# Mutating a nanobody against a tetratricopeptide repeat protein

The nanobody covered a largely helical surface on a tetratricopeptide repeat protein from Saccharophagus degradans, where charged side chains lay among aromatic and aliphatic ones.

Target: MNNRIIFSVLLMLSSVCFAQSDFDRAEHLRMKKDYEEAIKHYYIAFESGSPEAAHWLGAFYYDGVGVPKNAAVAGAYFYAAANAGVVGSMVYLANMHISGNGVSKNCKKAEEWIRKFSNGSMPLAWVEQIADCKEKI

Starting nanobody: QVQLQESGGGLVQPGGSLRLSCAASGSTFLIAAIGWYRQVPGKERELVATIYSNGYTLFADSARGRFTISRGNAKNTVYLQMNNLKPEDTAVYYCWSRSYLSIVPDTWGQGTQVTVSS

Co-folded model of the target and the binder:
């Protein structure tokens, strides 16, 4: 994944138009509840450089919609999307690191993601969850 | 949760213009996309235009070149500028949004009527 960040940036610059076409097709299929086919087009869009597609692939694996549930695979997709700035994936990763679901339990990493989507602050809604996370050694 | 409120519909002559507005409230930082669908009675809703959180826009073929979609300064209001309106643009126009935290269901406004008639 790290070595692919540089490669993915170059692909993203050259492939943005094609990624958007498959993303739009996937969105249409999702709205018709054809989840298995939607996932195929999200995957094509992701391979063409769409971080938004990575987020949705993560969500499908996280919930087990159209594919068997797999929190570890979901986490990998959410990390790709979150590192590209997709705020929805940061929220998923924060919850996953608090619970240790699909990724290791890591209260400090969860806090880092929360502060990132909250412009450096720790929102009141998350304060207790982080405190509880840290107290369960 | 996101709530959507549309405005700006009405009656216009062929060749005229209208600007639709969609105001989003609630957890707006989690909005992945806001857009417009339209529905003629007896037909399925069809895409008109979408704007994504990264600023990318998408248009249906019927809207391309005549319509534009944009965000207001606060980014919680989305506008659909419709120019050179034709009778076939007559429909109920729905604002629609998608949250990052929901595969389904999407959020829909209650709709605003656009009528293009001489």
């Amino acid at each position: 994944m790290n070595n692919r960040i540089i490669f993915s940036v170059l692909l993203m610059l050259s492939s943005v138009c094609f990624a958007q076409s498959d993303f739009d097709r996937a969105e249409h299929l999702r709205m018709k509840k054809d989840y298995e086919e939607a996932i195929k087009h999200y995957y094509i869009a992701f391979e063409s450089g769409s971080p938004e597609a990575a987020h949705w692939l993560g969500a499908f694996y996280y919930d087990g919609v159209g594919v068997p549930k797999n929190a570890a695979v979901a986490g990998a997709y959410f990390y790709a999307a979150a590192n590209a700035g997709v705020v929805g994936s940061m929220v998923y990763l924060a919850n996953m690191h608090i619970s240790g679901n699909g990724v290791s339990k890591n209260c400090k990493k969860a806090e880092e993601w929360i502060r990132k989507f909250s412009n450096g602050s720790m929102p009141l809604a998350w304060v207790e969850q982080i405190a509880d996370c840290k107290e369960k050694i | 949760q996101v709530q959507l409120q549309e405005s700006g519909g009405g009656l216009v002559q062929p060749g005229g213009s209208l600007r639709l507005s969609c105001a989003a409230s609630g957890s707006t930082f989690l909005i992945a996309a806001i857009g417009w669908y339209r529905q003629v009675p007896g037909k399925e809703r069809e895409l008109v235009a979408t704007i994504y959180s990264n600023g990318y826009t998408l248009f249906a073929d019927s809207a391309r070149g005549r319509f534009t979609i944009s965000r207001g300064n606060a980014k919680n209001t989305v506008y659909l500028q419709m120019n050179n309106l034709k009778p076939e643009d007559t429909a109920v126009y729905y604002c629609w949004s998608r949250s990052y935290l929901s595969i389904v269901p999407d959020t829909w406004g209650q709709g605003t009527q656009v009528t293009v008639s001489s």

The binder's CDR3 loop made most of the contacts, while CDR2 lay against target Gln20, Phe23 and Asp24. Residues are numbered sequentially along each chain, not by an antibody scheme. All structures and binding changes were computed predictions rather than laboratory measurements. Each round began from the best design so far, called the parent.

## Round 1: Arginine 98 to tyrosine, tyrosine 100 to leucine

Binder Arg98 formed a salt bridge with target Glu27 and a hydrogen bond to Tyr42. Binder Tyr100 hydrogen-bonded to target Glu52 and lay against His55 and Val86 through Gly88. What the two mutations produced was far weaker predicted binding. The variant could not be placed reliably on the target, and neither mutation could be blamed individually.

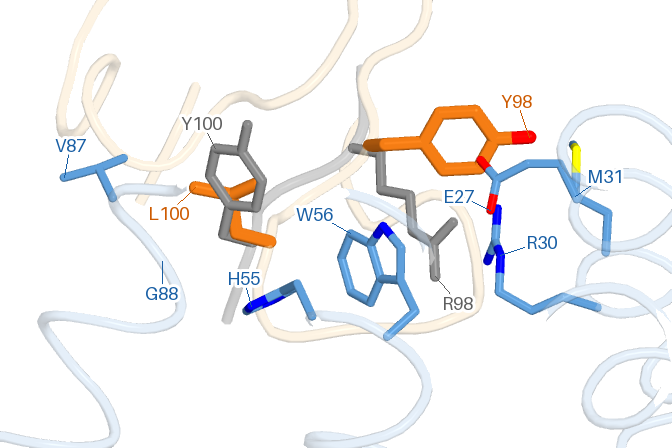
Tyr98 and Leu100 (orange) are overlaid on the parent's pose and old side chains (gray), near target Glu27, Arg30 and His55 (blue). Throughout, dashed lines are the polar contacts of just the one model drawn; the description keeps to bonds found in a majority of the models.

## Round 2: Tyrosine 100 to tryptophan, valine 104 to threonine

Binder Tyr100 sat beside target Glu52 and His55, whereas binder Val104 only grazed target Arg30 and Tyr35. This variant's predicted engagement with the target intensified, and it became the parent.

Trp100 gave up the hydrogen bond to target Glu52 and the Val87 contact but reached Trp56, while binder Asn54 now bonded to Glu52. The larger ring may have filled the site better, although a contribution from Thr104, still at the fringe, was not excluded.

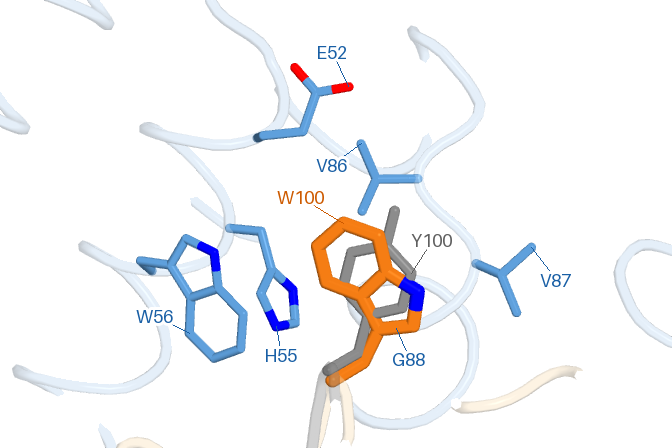
Tyrosine 100 to tryptophan is shown beside target Glu52, His55 and Trp56.

## Round 3: Tryptophan 100 to leucine

Binder Trp100 rested against target Glu52, His55, Trp56, Val86 and Gly88. With leucine there, predicted affinity fell sharply. No dependable binding arrangement emerged, suggesting that the site needed a broad aromatic ring and that hydrophobicity alone was insufficient.

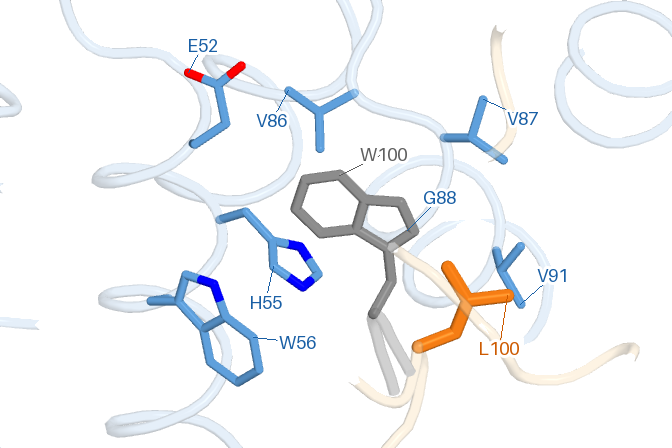
Tryptophan 100 to leucine is shown among target His55, Trp56 and Val86.

## Round 4: Tyrosine 56 to arginine

Binder Tyr56 touched target Gln20 and hydrogen-bonded to Asp24. What arginine produced was tighter predicted binding, and it was carried forward. Arg56 lay against target Gln20 and hydrogen-bonded to it. Its positive charge may also have suited the nearby Asp24, though no salt bridge appeared in this model.

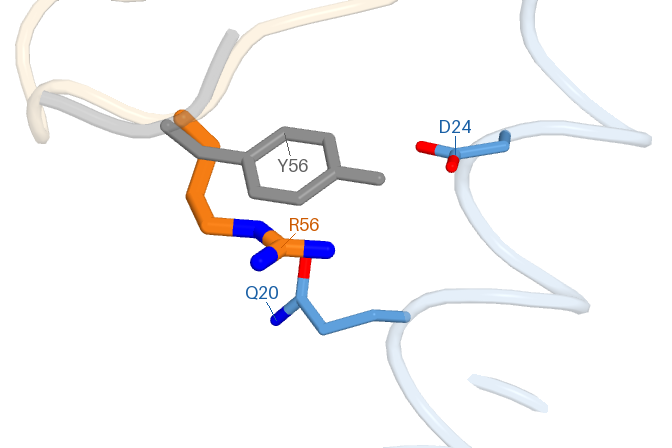
Tyrosine 56 to arginine is shown with target Gln20 and Asp24.

## Round 5: Isoleucine 103 to proline

Binder Ile103 nestled against target Ala59, Phe60 and Val65, with its backbone hydrogen-bonded to Arg30. The proline variant's modelled engagement faded markedly. Pro103 touched only target Asp63, and a new salt bridge from binder Arg56 to target Asp24 did not compensate. Proline's rigid ring probably disturbed the fit of the loop.

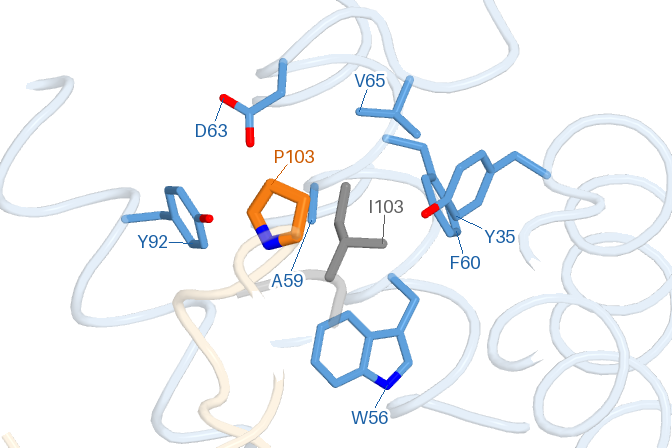
Isoleucine 103 to proline is shown near target Ala59, Phe60 and Asp63.

## Round 6: Tryptophan 100 to tyrosine, isoleucine 103 to proline

Binder Trp100 and Ile103 covered the patches around target His55 and Phe60, respectively. With both mutations, computed affinity fell steeply. Tyr100 regained its hydrogen bond to target Glu52, and Pro103 reached target Ala59, Phe60 and Asp63 but lost Arg30 and Val65. Proline was the likelier cause, having been very costly alone.

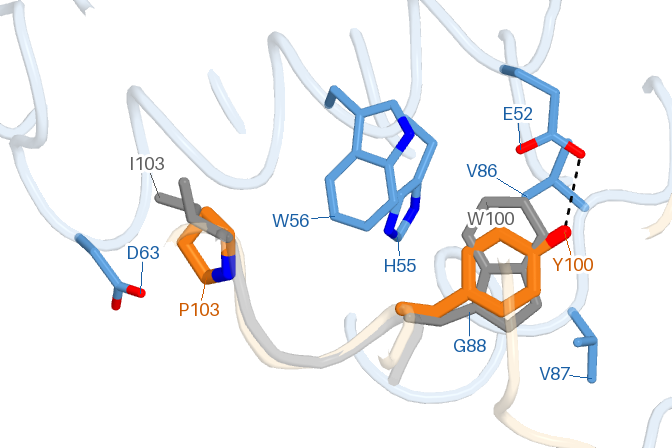
Tryptophan 100 to tyrosine and isoleucine 103 to proline are shown with target Glu52, His55 and Asp63.

## Round 7: Tyrosine 52 to isoleucine, leucine 58 to isoleucine

Binder Tyr52 leaned on target Phe23 and hydrogen-bonded to Glu27, while binder Leu58 touched target Asp24 and His28. What the pair produced was much weaker predicted binding. Ile52 made no lasting contact, Ile58 kept only Asp24, and binder Asn54 lost its bond to target Glu52. The missing ring plausibly mattered, but the two effects were not separated.

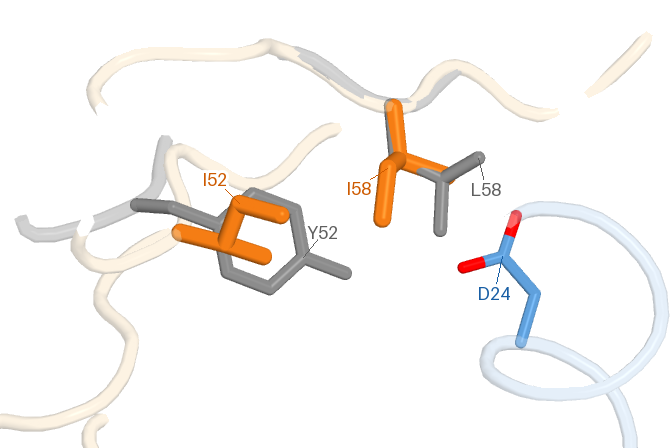
Isoleucines 52 and 58 are shown with target Asp24, the parent overlaid on the new pose.

## Round 8: Tryptophan 100 to isoleucine, serine 102 to phenylalanine

Binder Trp100 pressed against target His55 and Trp56, while binder Ser102 merely brushed Trp56. This variant's predicted engagement faded severely, and no reliable placement was found. The result echoed the earlier loss of the ring at position 100, although the bulky Phe102 may also have interfered.

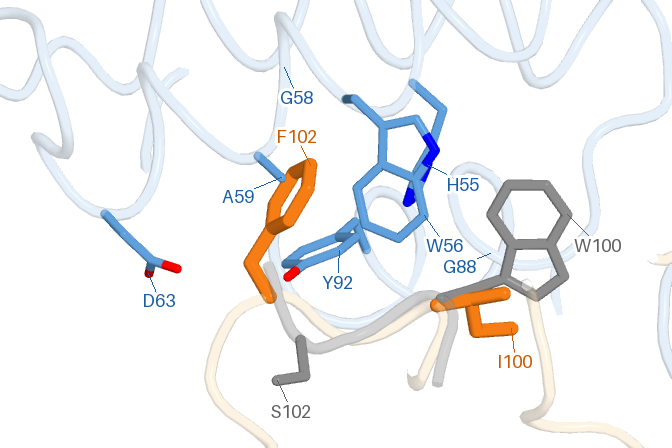
Ile100 and Phe102 are overlaid on the parent's pose near target His55, Trp56 and Tyr92.

## Round 9: Phenylalanine 29 to tyrosine, phenylalanine 59 to leucine

Binder Phe29, in CDR1, contacted target Val87, and binder Phe59 skimmed target His28. With these mutations, predicted affinity fell. Tyr29 met target Phe117 instead of Val87, and Leu59 had no stable partner. The added hydroxyl may have suited that nonpolar patch poorly, but either mutation could have been responsible.

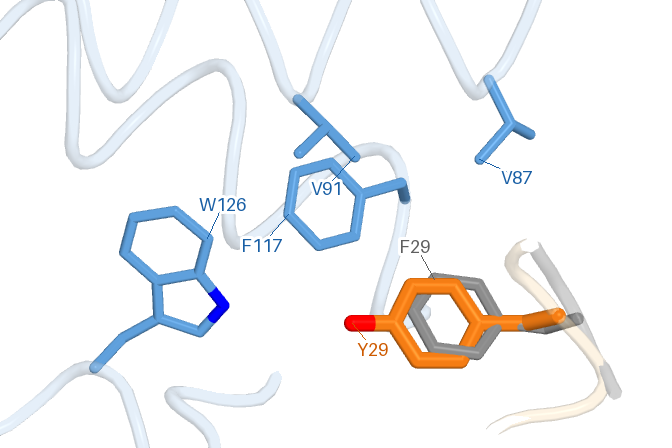
Phenylalanine 29 to tyrosine is shown near target Val87 and Phe117.

## Round 10: Tyrosine 52 to asparagine

Binder Tyr52 spanned target Phe23 and Glu27. What asparagine produced was far weaker modelled binding. Like isoleucine before it, Asn52 held no persistent contact. Shorter side chains, whether polar or nonpolar, apparently could not replace the ring against Phe23.

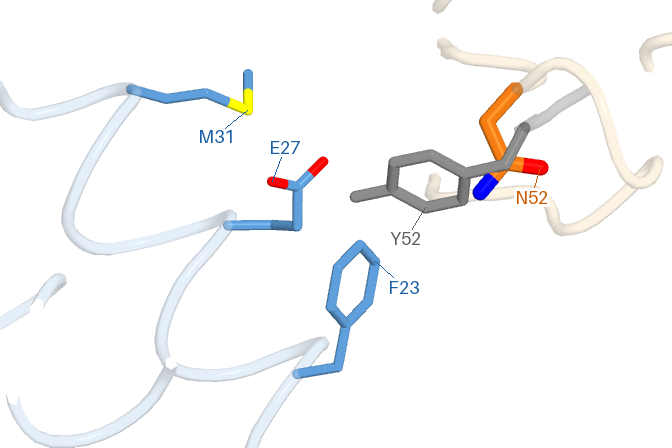
Tyrosine 52 to asparagine is shown with target Phe23, Glu27 and Met31.

## Round 11: Proline 105 to arginine

Binder Pro105 made only glancing contact with target Arg30. The arginine variant's predicted engagement intensified, making it the parent.

Arg105 had no steady partner, so its own contacts did not explain the gain. Elsewhere, binder Tyr37 met target Met31, binder Arg56 formed a salt bridge with target Asp24, and binder Arg98 bonded to target Tyr42. Meanwhile, binder Leu47 and Tyr52 released target Met31 and Glu27, respectively. Removing proline may have let the interface resettle.

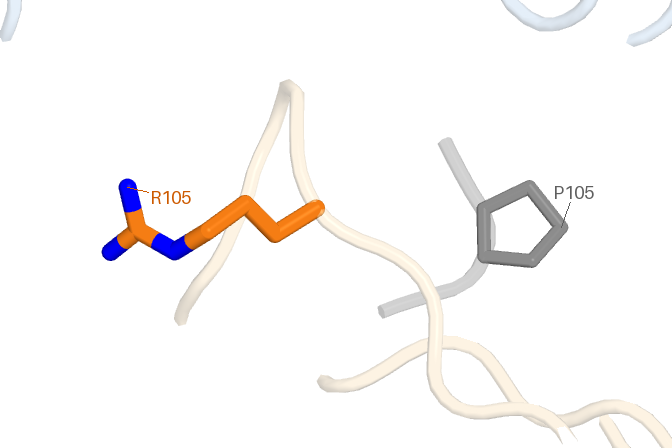
Proline 105 to arginine is shown with the parent overlaid on the new pose.

## Round 12: Serine 99 to asparagine

Binder Ser99 scarcely reached target Trp56. With asparagine, predicted affinity stayed about where it was, and the parent was retained. Asn99 was equally peripheral, which probably explained the tolerance.

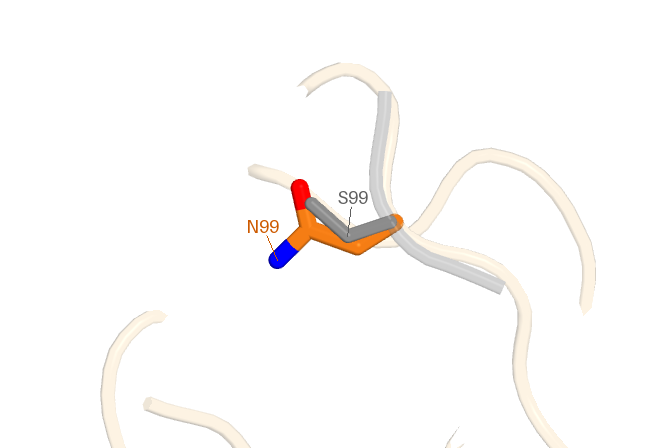
Serine 99 to asparagine is shown with no target residue close enough to draw.

## Round 13: Arginine 98 to tyrosine

Binder Arg98 paired with target Glu27, bonded to Tyr42 and lay against Trp56 and the like-charged Arg30. What tyrosine produced was weaker predicted binding. Tyr98 hydrogen-bonded to target Glu27 and touched Arg30, Met31 and Trp56, but the salt bridge and Tyr42 bond were gone. Those interactions seemingly outweighed any repulsion between the arginines.

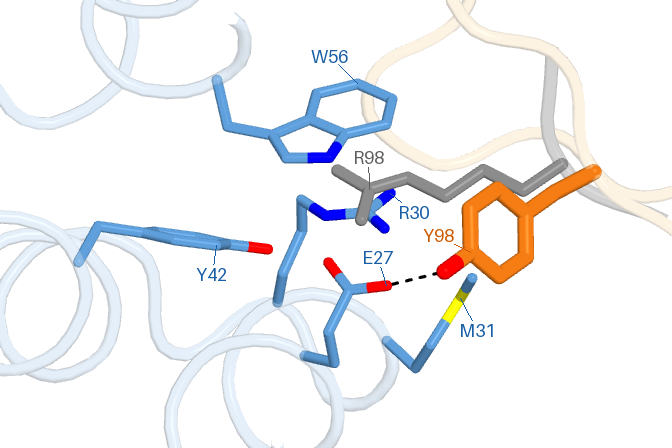
Arginine 98 to tyrosine is shown among target Glu27, Arg30 and Tyr42.

## Round 14: Isoleucine 103 to tyrosine

Binder Ile103 occupied the patch formed by target Ala59, Phe60 and Val65. The tyrosine variant's computed engagement faded greatly. Yet Tyr103 kept those contacts and the backbone bond to target Arg30, adding Trp56 and a hydrogen bond to Asp63. The contacts did not explain the loss, though the larger ring may have strained the fit.

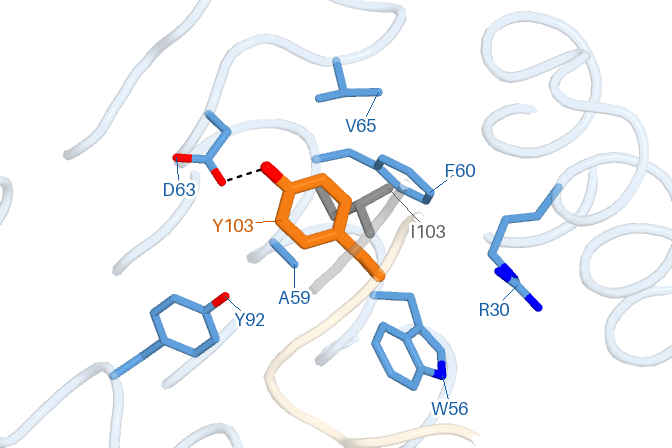
Isoleucine 103 to tyrosine is shown beside target Phe60, Asp63 and Val65.

## Round 15: Leucine 58 to methionine

Binder Leu58 rested on target Asp24. With methionine, predicted affinity remained about the same, and leucine was kept. Met58 made the same contact, suggesting that either side chain could serve.

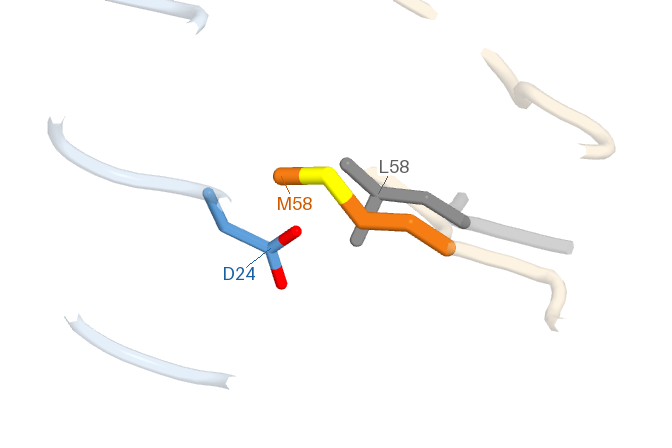
Leucine 58 to methionine is shown next to target Asp24.

## The resulting design and the target's preferences

The best design arose in round 11 and carried tyrosine 56 to arginine, tyrosine 100 to tryptophan, valine 104 to threonine and proline 105 to arginine. Its interface was confidently modelled, and its predicted binding was far better than that of the starting nanobody.

Final nanobody: QVQLQESGGGLVQPGGSLRLSCAASGSTFLIAAIGWYRQVPGKERELVATIYSNGRTLFADSARGRFTISRGNAKNTVYLQMNNLKPEDTAVYYCWSRSWLSITRDTWGQGTQVTVSS

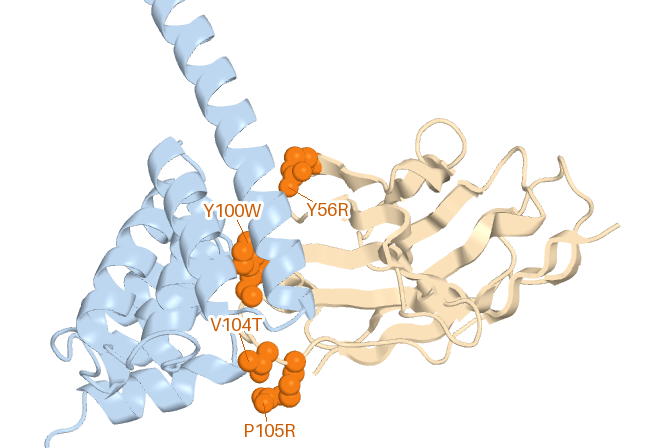
The final complex is shown with the target pale blue, the binder pale orange and the mutated side chains as orange spheres.

The predictions favored an interface carried by the binder's CDR3: an aromatic ring at 100 against target His55 and Trp56, isoleucine at 103 on the nonpolar patch around target Phe60, and arginine at 98 opposite target Glu27. Tryptophan was preferred at 100, at least alongside Thr104. In CDR2, they favored tyrosine at 52 against target Phe23 and arginine at 56 near target Gln20 and Asp24.

At the binder's periphery, arginine was preferred to proline at 105, while positions 58 and 99 tolerated conservative mutations. The predictions argued against aliphatic side chains at 100, shorter ones at 52, tyrosine at 98, and either proline or tyrosine at 103.